# Fitting a nanobody to a Halapricum acetyltransferase

A tyrosine on a β-strand marks this site on a GNAT-family acetyltransferase from Halapricum, with nonpolar side chains and charged residues around it.

Target sequence: MTVREIRADDRDRLREIQQAVLSDPSPSVLAAALDGPLFGLVAEDSGAVVGYLLAVIGETRTYVPELAVAADTQRRGHGSALLAAAIDRLCERSVRTVRLTTRADDPAARAFYEQQGFESVERIPDHYDDADGVVYERRIDG

Starting nanobody: QVQLVESGGGLVQVGGSLRLSCVVSGSDFSIDSIGWYRQAPGKRREMVADIYTVNYARYAGSVKGRFTISRDNAKKTSYLQMNNVKPEDTGVYYCRLDSDDEYWGQGTQVTVSS

The predicted pose of the binder on its target:
Amino acid sequence: MTVREIRADDRDRLREIQQAVLSDPSPSVLAAALDGPLFGLVAEDSGAVVGYLLAVIGETRTYVPELAVAADTQRRGHGSALLAAAIDRLCERSVRTVRLTTRADDPAARAFYEQQGFESVERIPDHYDDADGVVYERRIDG
Amino acid sequence: QVQLVESGGGLVQVGGSLRLSCVVSGSDFSIDSIGWYRQAPGKRREMVADIYTVNYARYAGSVKGRFTISRDNAKKTSYLQMNNVKPEDTGVYYCRLDSDDEYWGQGTQVTVSS
Repeated sequence: MTVREIRADDRDRLREIQQAVLSDPSPSVLAAALDGPLFGLVAEDSGAVVGYLLAVIGETRTYVPELAVAADTQRRGHGSALLAAAIDRLCERSVRTVRLTTRADDPAARAFYEQQGFESVERIPDHYDDADGVVYERRIDG
Repeated sequence: QVQLVESGGGLVQVGGSLRLSCVVSGSDFSIDSIGWYRQAPGKRREMVADIYTVNYARYAGSVKGRFTISRDNAKKTSYLQMNNVKPEDTGVYYCRLDSDDEYWGQGTQVTVSS
């Protein structure tokens, strides 16, 4: 398993993962990462792209709008590897915090982020069609 | 010193449109996100929208498809375009800036009348 930066060649595969896995996909954000302005990482397993992470990197804070892993490869550590790689690169950029939002009614996703050192800091009413969003934050020590 | 100045509030008829502006000024600093929150009488302040880059904005479910947030980084300004407004959109709208710290404007009143 490897983690690398996103490439334009990943477009079709990442769109497939995005639409299969995410309830509220952001095609414009994925396009921005593929076309260069946004930061993106992909996870490869046995030569296949199996997941990705997108990040909007500010000077002190980063937001992760999407983290997605293909359903048939979930729970193999790809999500953790993507997050760890992103955090390593953010340390190089003097970023102090990372935020993301997940569904309030998804206990598995919430537990995953809490195990990765994130804490809930805000709730967004009806952020998803049928659920609230919970904003999670992790500090990055330099 | 960071200052946030909201403008554009006022009276608007149901189904109408209104555009709010928030200008950020002060010492040289980074702007990670700019957001809009609102507070109706007797309710908690709630998130309406925020924007991290021109390519990424988030919305509360109650305003999706009706409101559009944007930012002009050169002018350090955020705009909230409110279309097809409803009585429940009535409230005080606050601009919020996220950077190293969190900053709030004084708010601008939006009143939706029938």

Every structure and change in binding described here is a prediction, and none has been measured. Residues are numbered sequentially along each chain, without an antibody numbering scheme.

That tyrosine, the target's Y63, initially meets Y52, Y56 and R58 of the binder's CDR2 loop. CDR1 lies against the target's E59, while CDR3 forms salt bridges. Each candidate makes a few swaps in the template, the best design so far.

## The charged contacts and their neighbours

What happens with D32T in CDR1 and R96I and D98Q in CDR3?

Result: Predicted binding is weaker. In the template, binder D32 hydrogen-bonds to the target's E59 backbone and T60, while binder R96 and D98 form salt bridges with target E122 and R61, respectively. The candidate cannot be placed reliably, but removing these charges plausibly costs useful pairings.

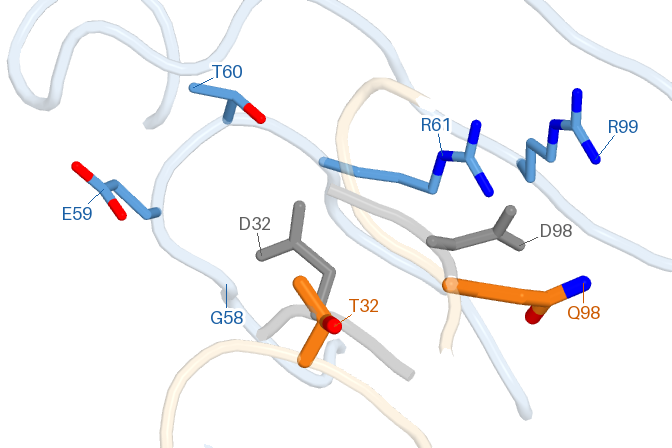
D32T and D98Q near target E59, T60 and R61, with old side chains gray, new ones orange and target residues blue. Here and below, any dashes link polar atoms that lie close in one sampled model; the description keeps to bonds found in a majority of the models.

How does S30G in CDR1 fare alongside V54E in CDR2?

Result: The pair is predicted to be harmful. Binder S30 rests against target E59, and V54 has no consistent partner. The new arrangement is uncertain, so contacts do not explain the setback.

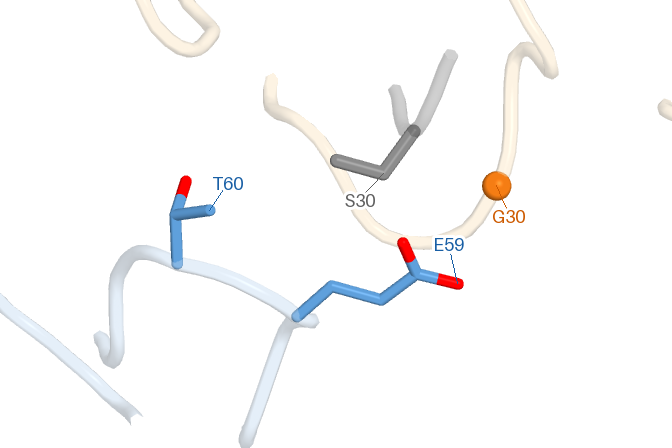
S30G beside target E59 and T60, with the candidate overlaid on the template's pose.

What about S33T in CDR1 with D98E in CDR3?

Result: This candidate is less likely to bind, by the model. Binder S33 has no steady contact, whereas D98 pairs with target R61. Glutamate keeps the charge but adds length, perhaps spoiling that geometry, though no dependable structure confirms it.

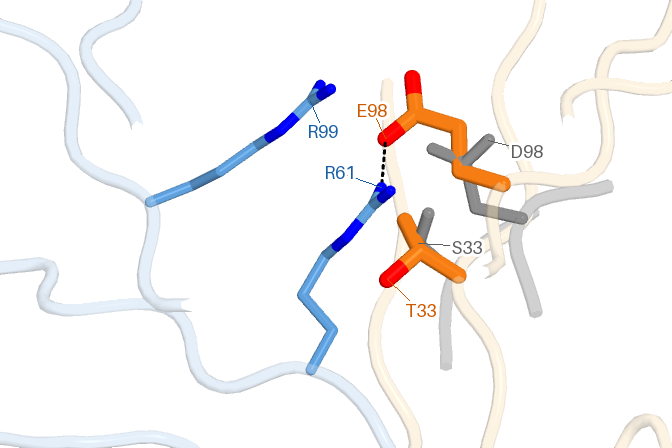
D98E and S33T near target R61 and R99.

What if S30G is paired with T53A in CDR2?

Result: The swaps are predicted to stabilize the complex, and both enter the template. Binder G30 makes a backbone hydrogen bond to target E59, which glycine's flexibility may allow. A53 gives up threonine's contact with target V56, while the binder's neighbouring V54 settles against target L38. Since S30G also accompanied V54E, that earlier loss may reflect a charge placed near nonpolar surface.

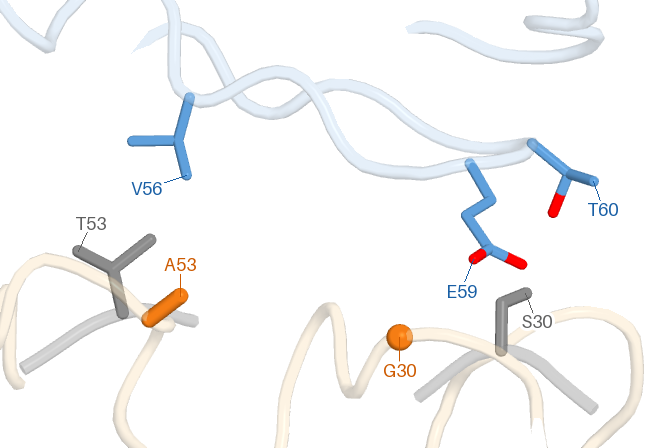
S30G and T53A with target V56, E59 and T60.

## CDR2 and the target's strands

How do R58L in CDR2 and S99T in CDR3 affect the complex?

Result: Predicted binding is stronger, and both swaps are carried forward. Binder L58 loses arginine's hydrogen bond to target T101 but still lies against Y63 and H127, rings that may suit a nonpolar neighbour. Binder T99 only grazes target R61, and the backbone hydrogen bond to that arginine passes from position 99 to D98. Binder Y56 gains contact with target V56, while V54 loses its packing.

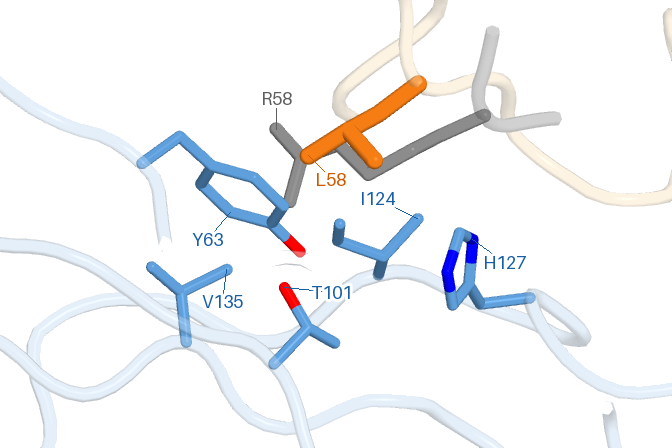
R58L among target Y63, T101, I124 and H127.

What follows from F29S, V54F and T99Y, one in each CDR?

Result: The combination is predicted to be helpful and becomes the template. Where valine only brushed the target, binder F54 lies against its P37 and L38, suggesting that the larger ring reaches this hydrophobic patch better. Binder Y99 meets target T60, which loses its hydrogen bond with binder D32, and position 29 stays marginal. No single swap can claim the gain.

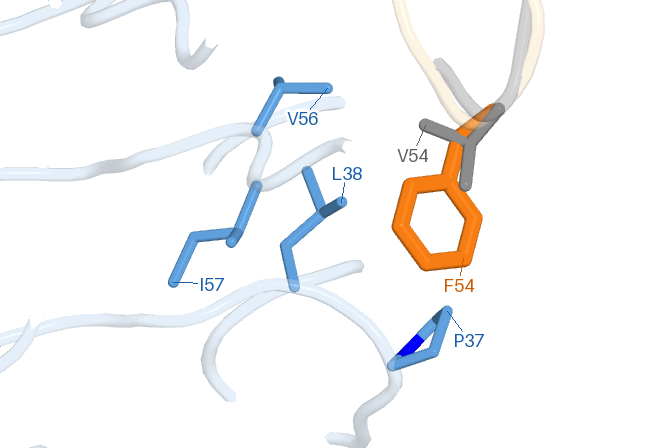
V54F beside target P37, L38 and V56.

What comes of two glutamates, S33E in CDR1 and Y52E in CDR2?

Result: They are predicted to be harmless but bring no clear gain, so the template stays. Binder E52 forms a salt bridge with target R61 and retains tyrosine's contact with Y63. However, binder position 33 loses its hydrogen bond to R61, and D32 lets go of target G58 and the E59 backbone. The gains and losses may cancel.

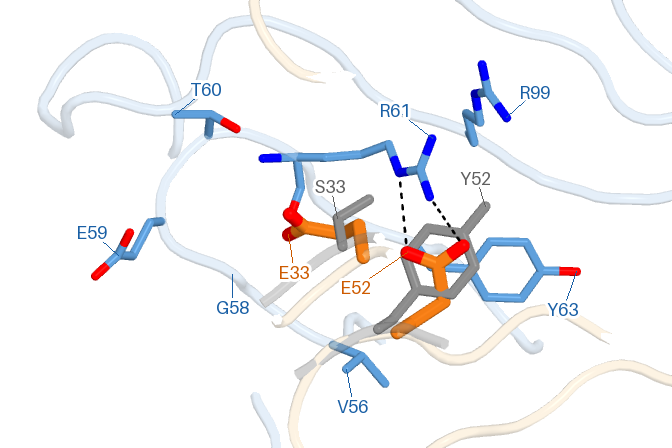
Y52E and S33E near target E59, R61 and Y63.

How does G30T in CDR1 combine with D50G and L58D in CDR2?

Result: Predicted binding is far weaker. In the template, binder G30 bonds to target E59, D50 pairs with target R61, and L58 touches target Y63. No reliable pose emerges. One possible cost is replacing leucine with a short, charged side chain that prefers water to an aromatic neighbour.

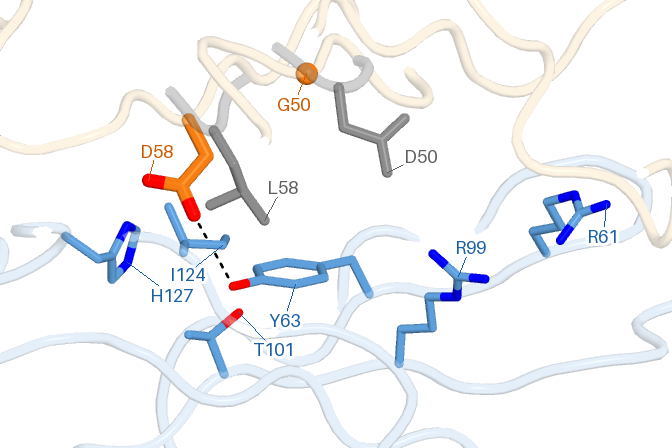
L58D and D50G near target R61, Y63 and H127.

What do S29T in CDR1 and F54I in CDR2 do?

Result: They are predicted to destabilize the complex. Binder T29 sits more closely against target E59, but I54 only skims the P37 and L38 patch that phenylalanine covered. The binder's framework Y37 also loses its hydrogen bond to target E122. Isoleucine, like valine, may lack the necessary reach.

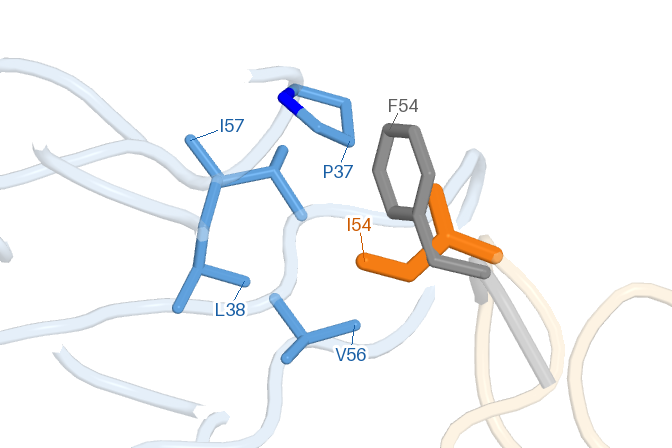
F54I beside target P37, L38 and V56.

## Around the target's R61 and Y63

What is the effect of S33Y in CDR1 with Y56H and Y59M in CDR2?

Result: The candidate is much less likely to bind, by the model. The template's Y56 nestles among target V29, V56, Y63 and P65, its S33 hydrogen-bonds to target R61, and its Y59 makes only light contact. The candidate's placement is unresolved, but the smaller, more polar histidine may suit that nonpolar cluster poorly, and tyrosine may crowd position 33.

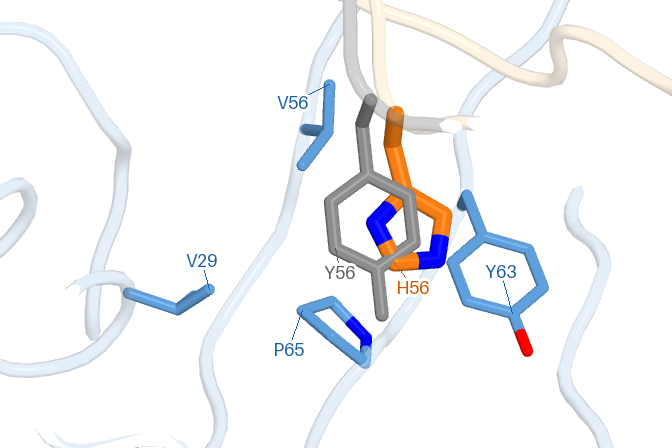
Y56H among target V29, V56, Y63 and P65, overlaid on the template's pose.

And S29Y in CDR1 with D50W and Y52T in CDR2?

Result: These swaps are predicted to be very harmful. Binder S29 hardly reaches the target, but D50 pairs with its R61, and Y52 leans on both R61 and Y63. Added bulk at 50 or lost reach at 52 could be responsible, though there is no trustworthy structure to decide.

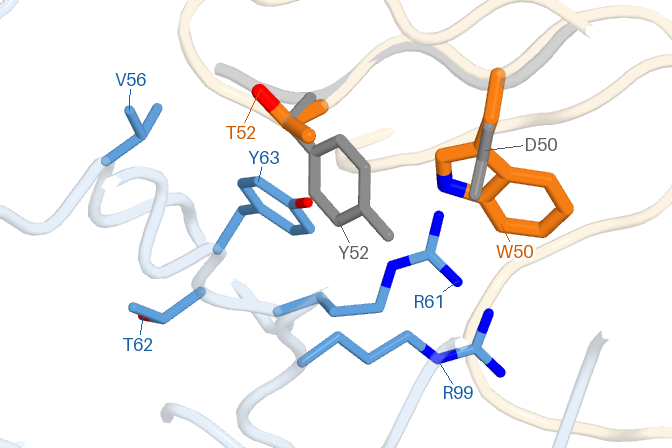
Y52T and D50W near target R61 and Y63, overlaid on the template's pose.

What about a threonine in each CDR, through S33T, D50T and Y99T?

Result: This candidate is more likely to bind, by the model, and becomes the template. Binder T33 touches target R61 without serine's hydrogen bond, T50 loses the salt bridge to it, and T99 gives up tyrosine's contact with target T60. Meanwhile, binder F54 adds target V56, and binder D98 no longer sits near the like-charged target E137. Better packing and less repulsion may outweigh the losses, although the contacts explain this only partly.

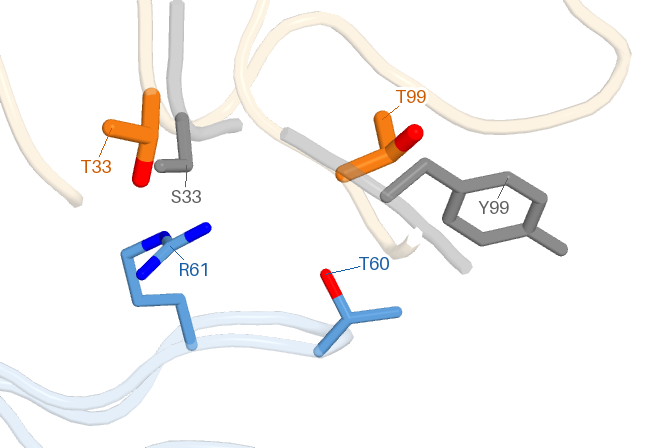
S33T and Y99T beside target T60 and R61.

How does CDR2 respond to Y52I and Y56D?

Result: The pair is predicted to destabilize the complex greatly. Both binder tyrosines contact target Y63, with Y52 also on R61 and Y56 in the nonpolar cluster. No convincing pose is found. Removing both rings and bringing a charge to that cluster is a likely cause.

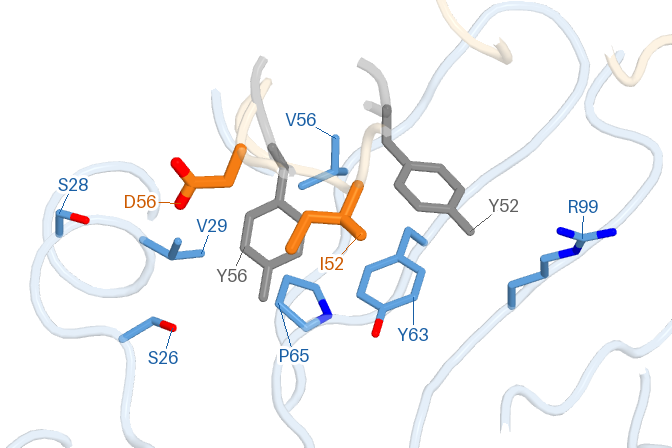
Y52I and Y56D near target V29, V56, Y63 and P65, overlaid on the template's pose.

What if the same loop takes Y52H and L58G?

Result: Predicted binding is much weaker. Binder L58 now touches target Y63, I124 and H127, and glycine has no side chain to replace it. Histidine may also cover target R61 and Y63 less well than tyrosine. With the binding geometry uncertain, either swap could contribute.

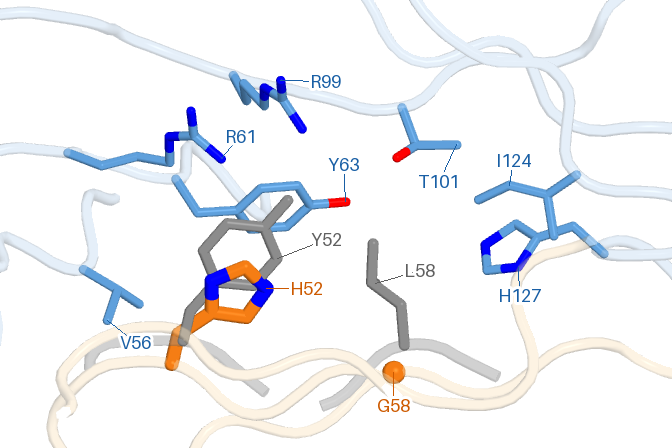
Y52H and L58G near target R61, Y63, I124 and H127.

How do Y56T and Y59R, also in CDR2, fare?

Result: They are predicted to be harmful. Binder T56 still meets target V56 and Y63 but no longer reaches V29 or P65. Binder R59 preserves the backbone hydrogen bond to target H127, so the smaller footprint at 56 seems the likelier cause.

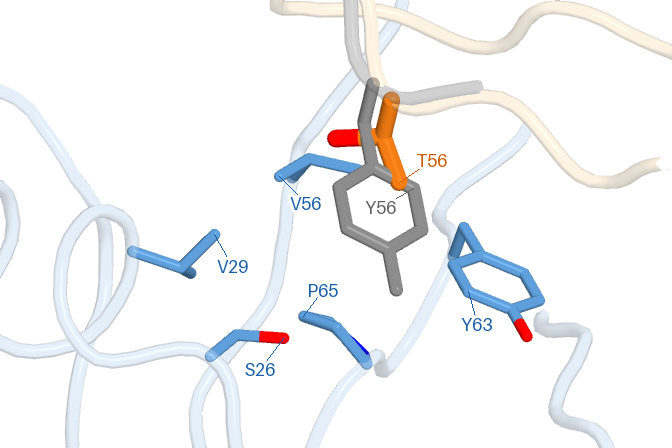
Y56T among target V29, V56, Y63 and P65.

## The whole interface

The best design carries F29S, S30G, S33T, D50T, T53A, V54F, R58L and S99T. Its interface is confidently modelled, and its predicted binding is far stronger than the starting nanobody's.

Final sequence: QVQLVESGGGLVQVGGSLRLSCVVSGSDSGIDTIGWYRQAPGKRREMVATIYAFNYALYAGSVKGRFTISRDNAKKTSYLQMNNVKPEDTGVYYCRLDTDDEYWGQGTQVTVSS

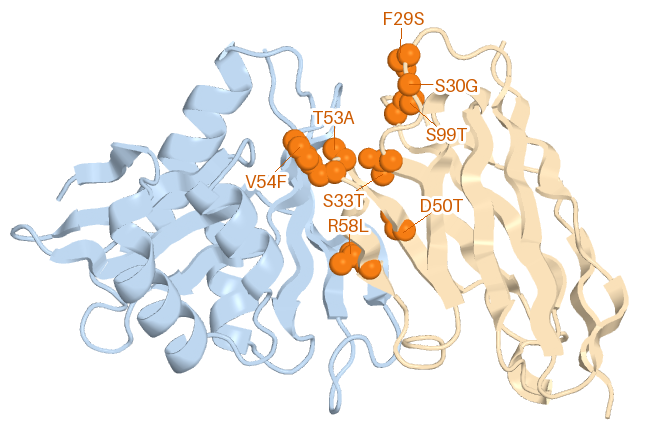
The final complex, with the target pale blue, the binder pale orange and side chains that differ from the start as orange spheres.

Because swaps come in groups, the preferences at single positions are inferences. The predictions favor an aromatic and nonpolar CDR2: F54 on target P37, L38 and V56, Y56 among target V29, V56, Y63 and P65, and L58 against target Y63, I124 and H127. Binder position 52 suits a side chain that engages both target R61 and Y63, as tyrosine does, with glutamate tolerated alongside S33E.

Around this core, they favor G30 for its backbone bond to target E59, a small residue at 33, and keeping the binder's D32, R96 and D98 for their polar contacts. The salt bridge from binder D50 appears dispensable. They disfavor shrinking binder positions 54, 56 or 58 below these side chains, putting acidic residues there, or adding large aromatic rings at 33 and 50.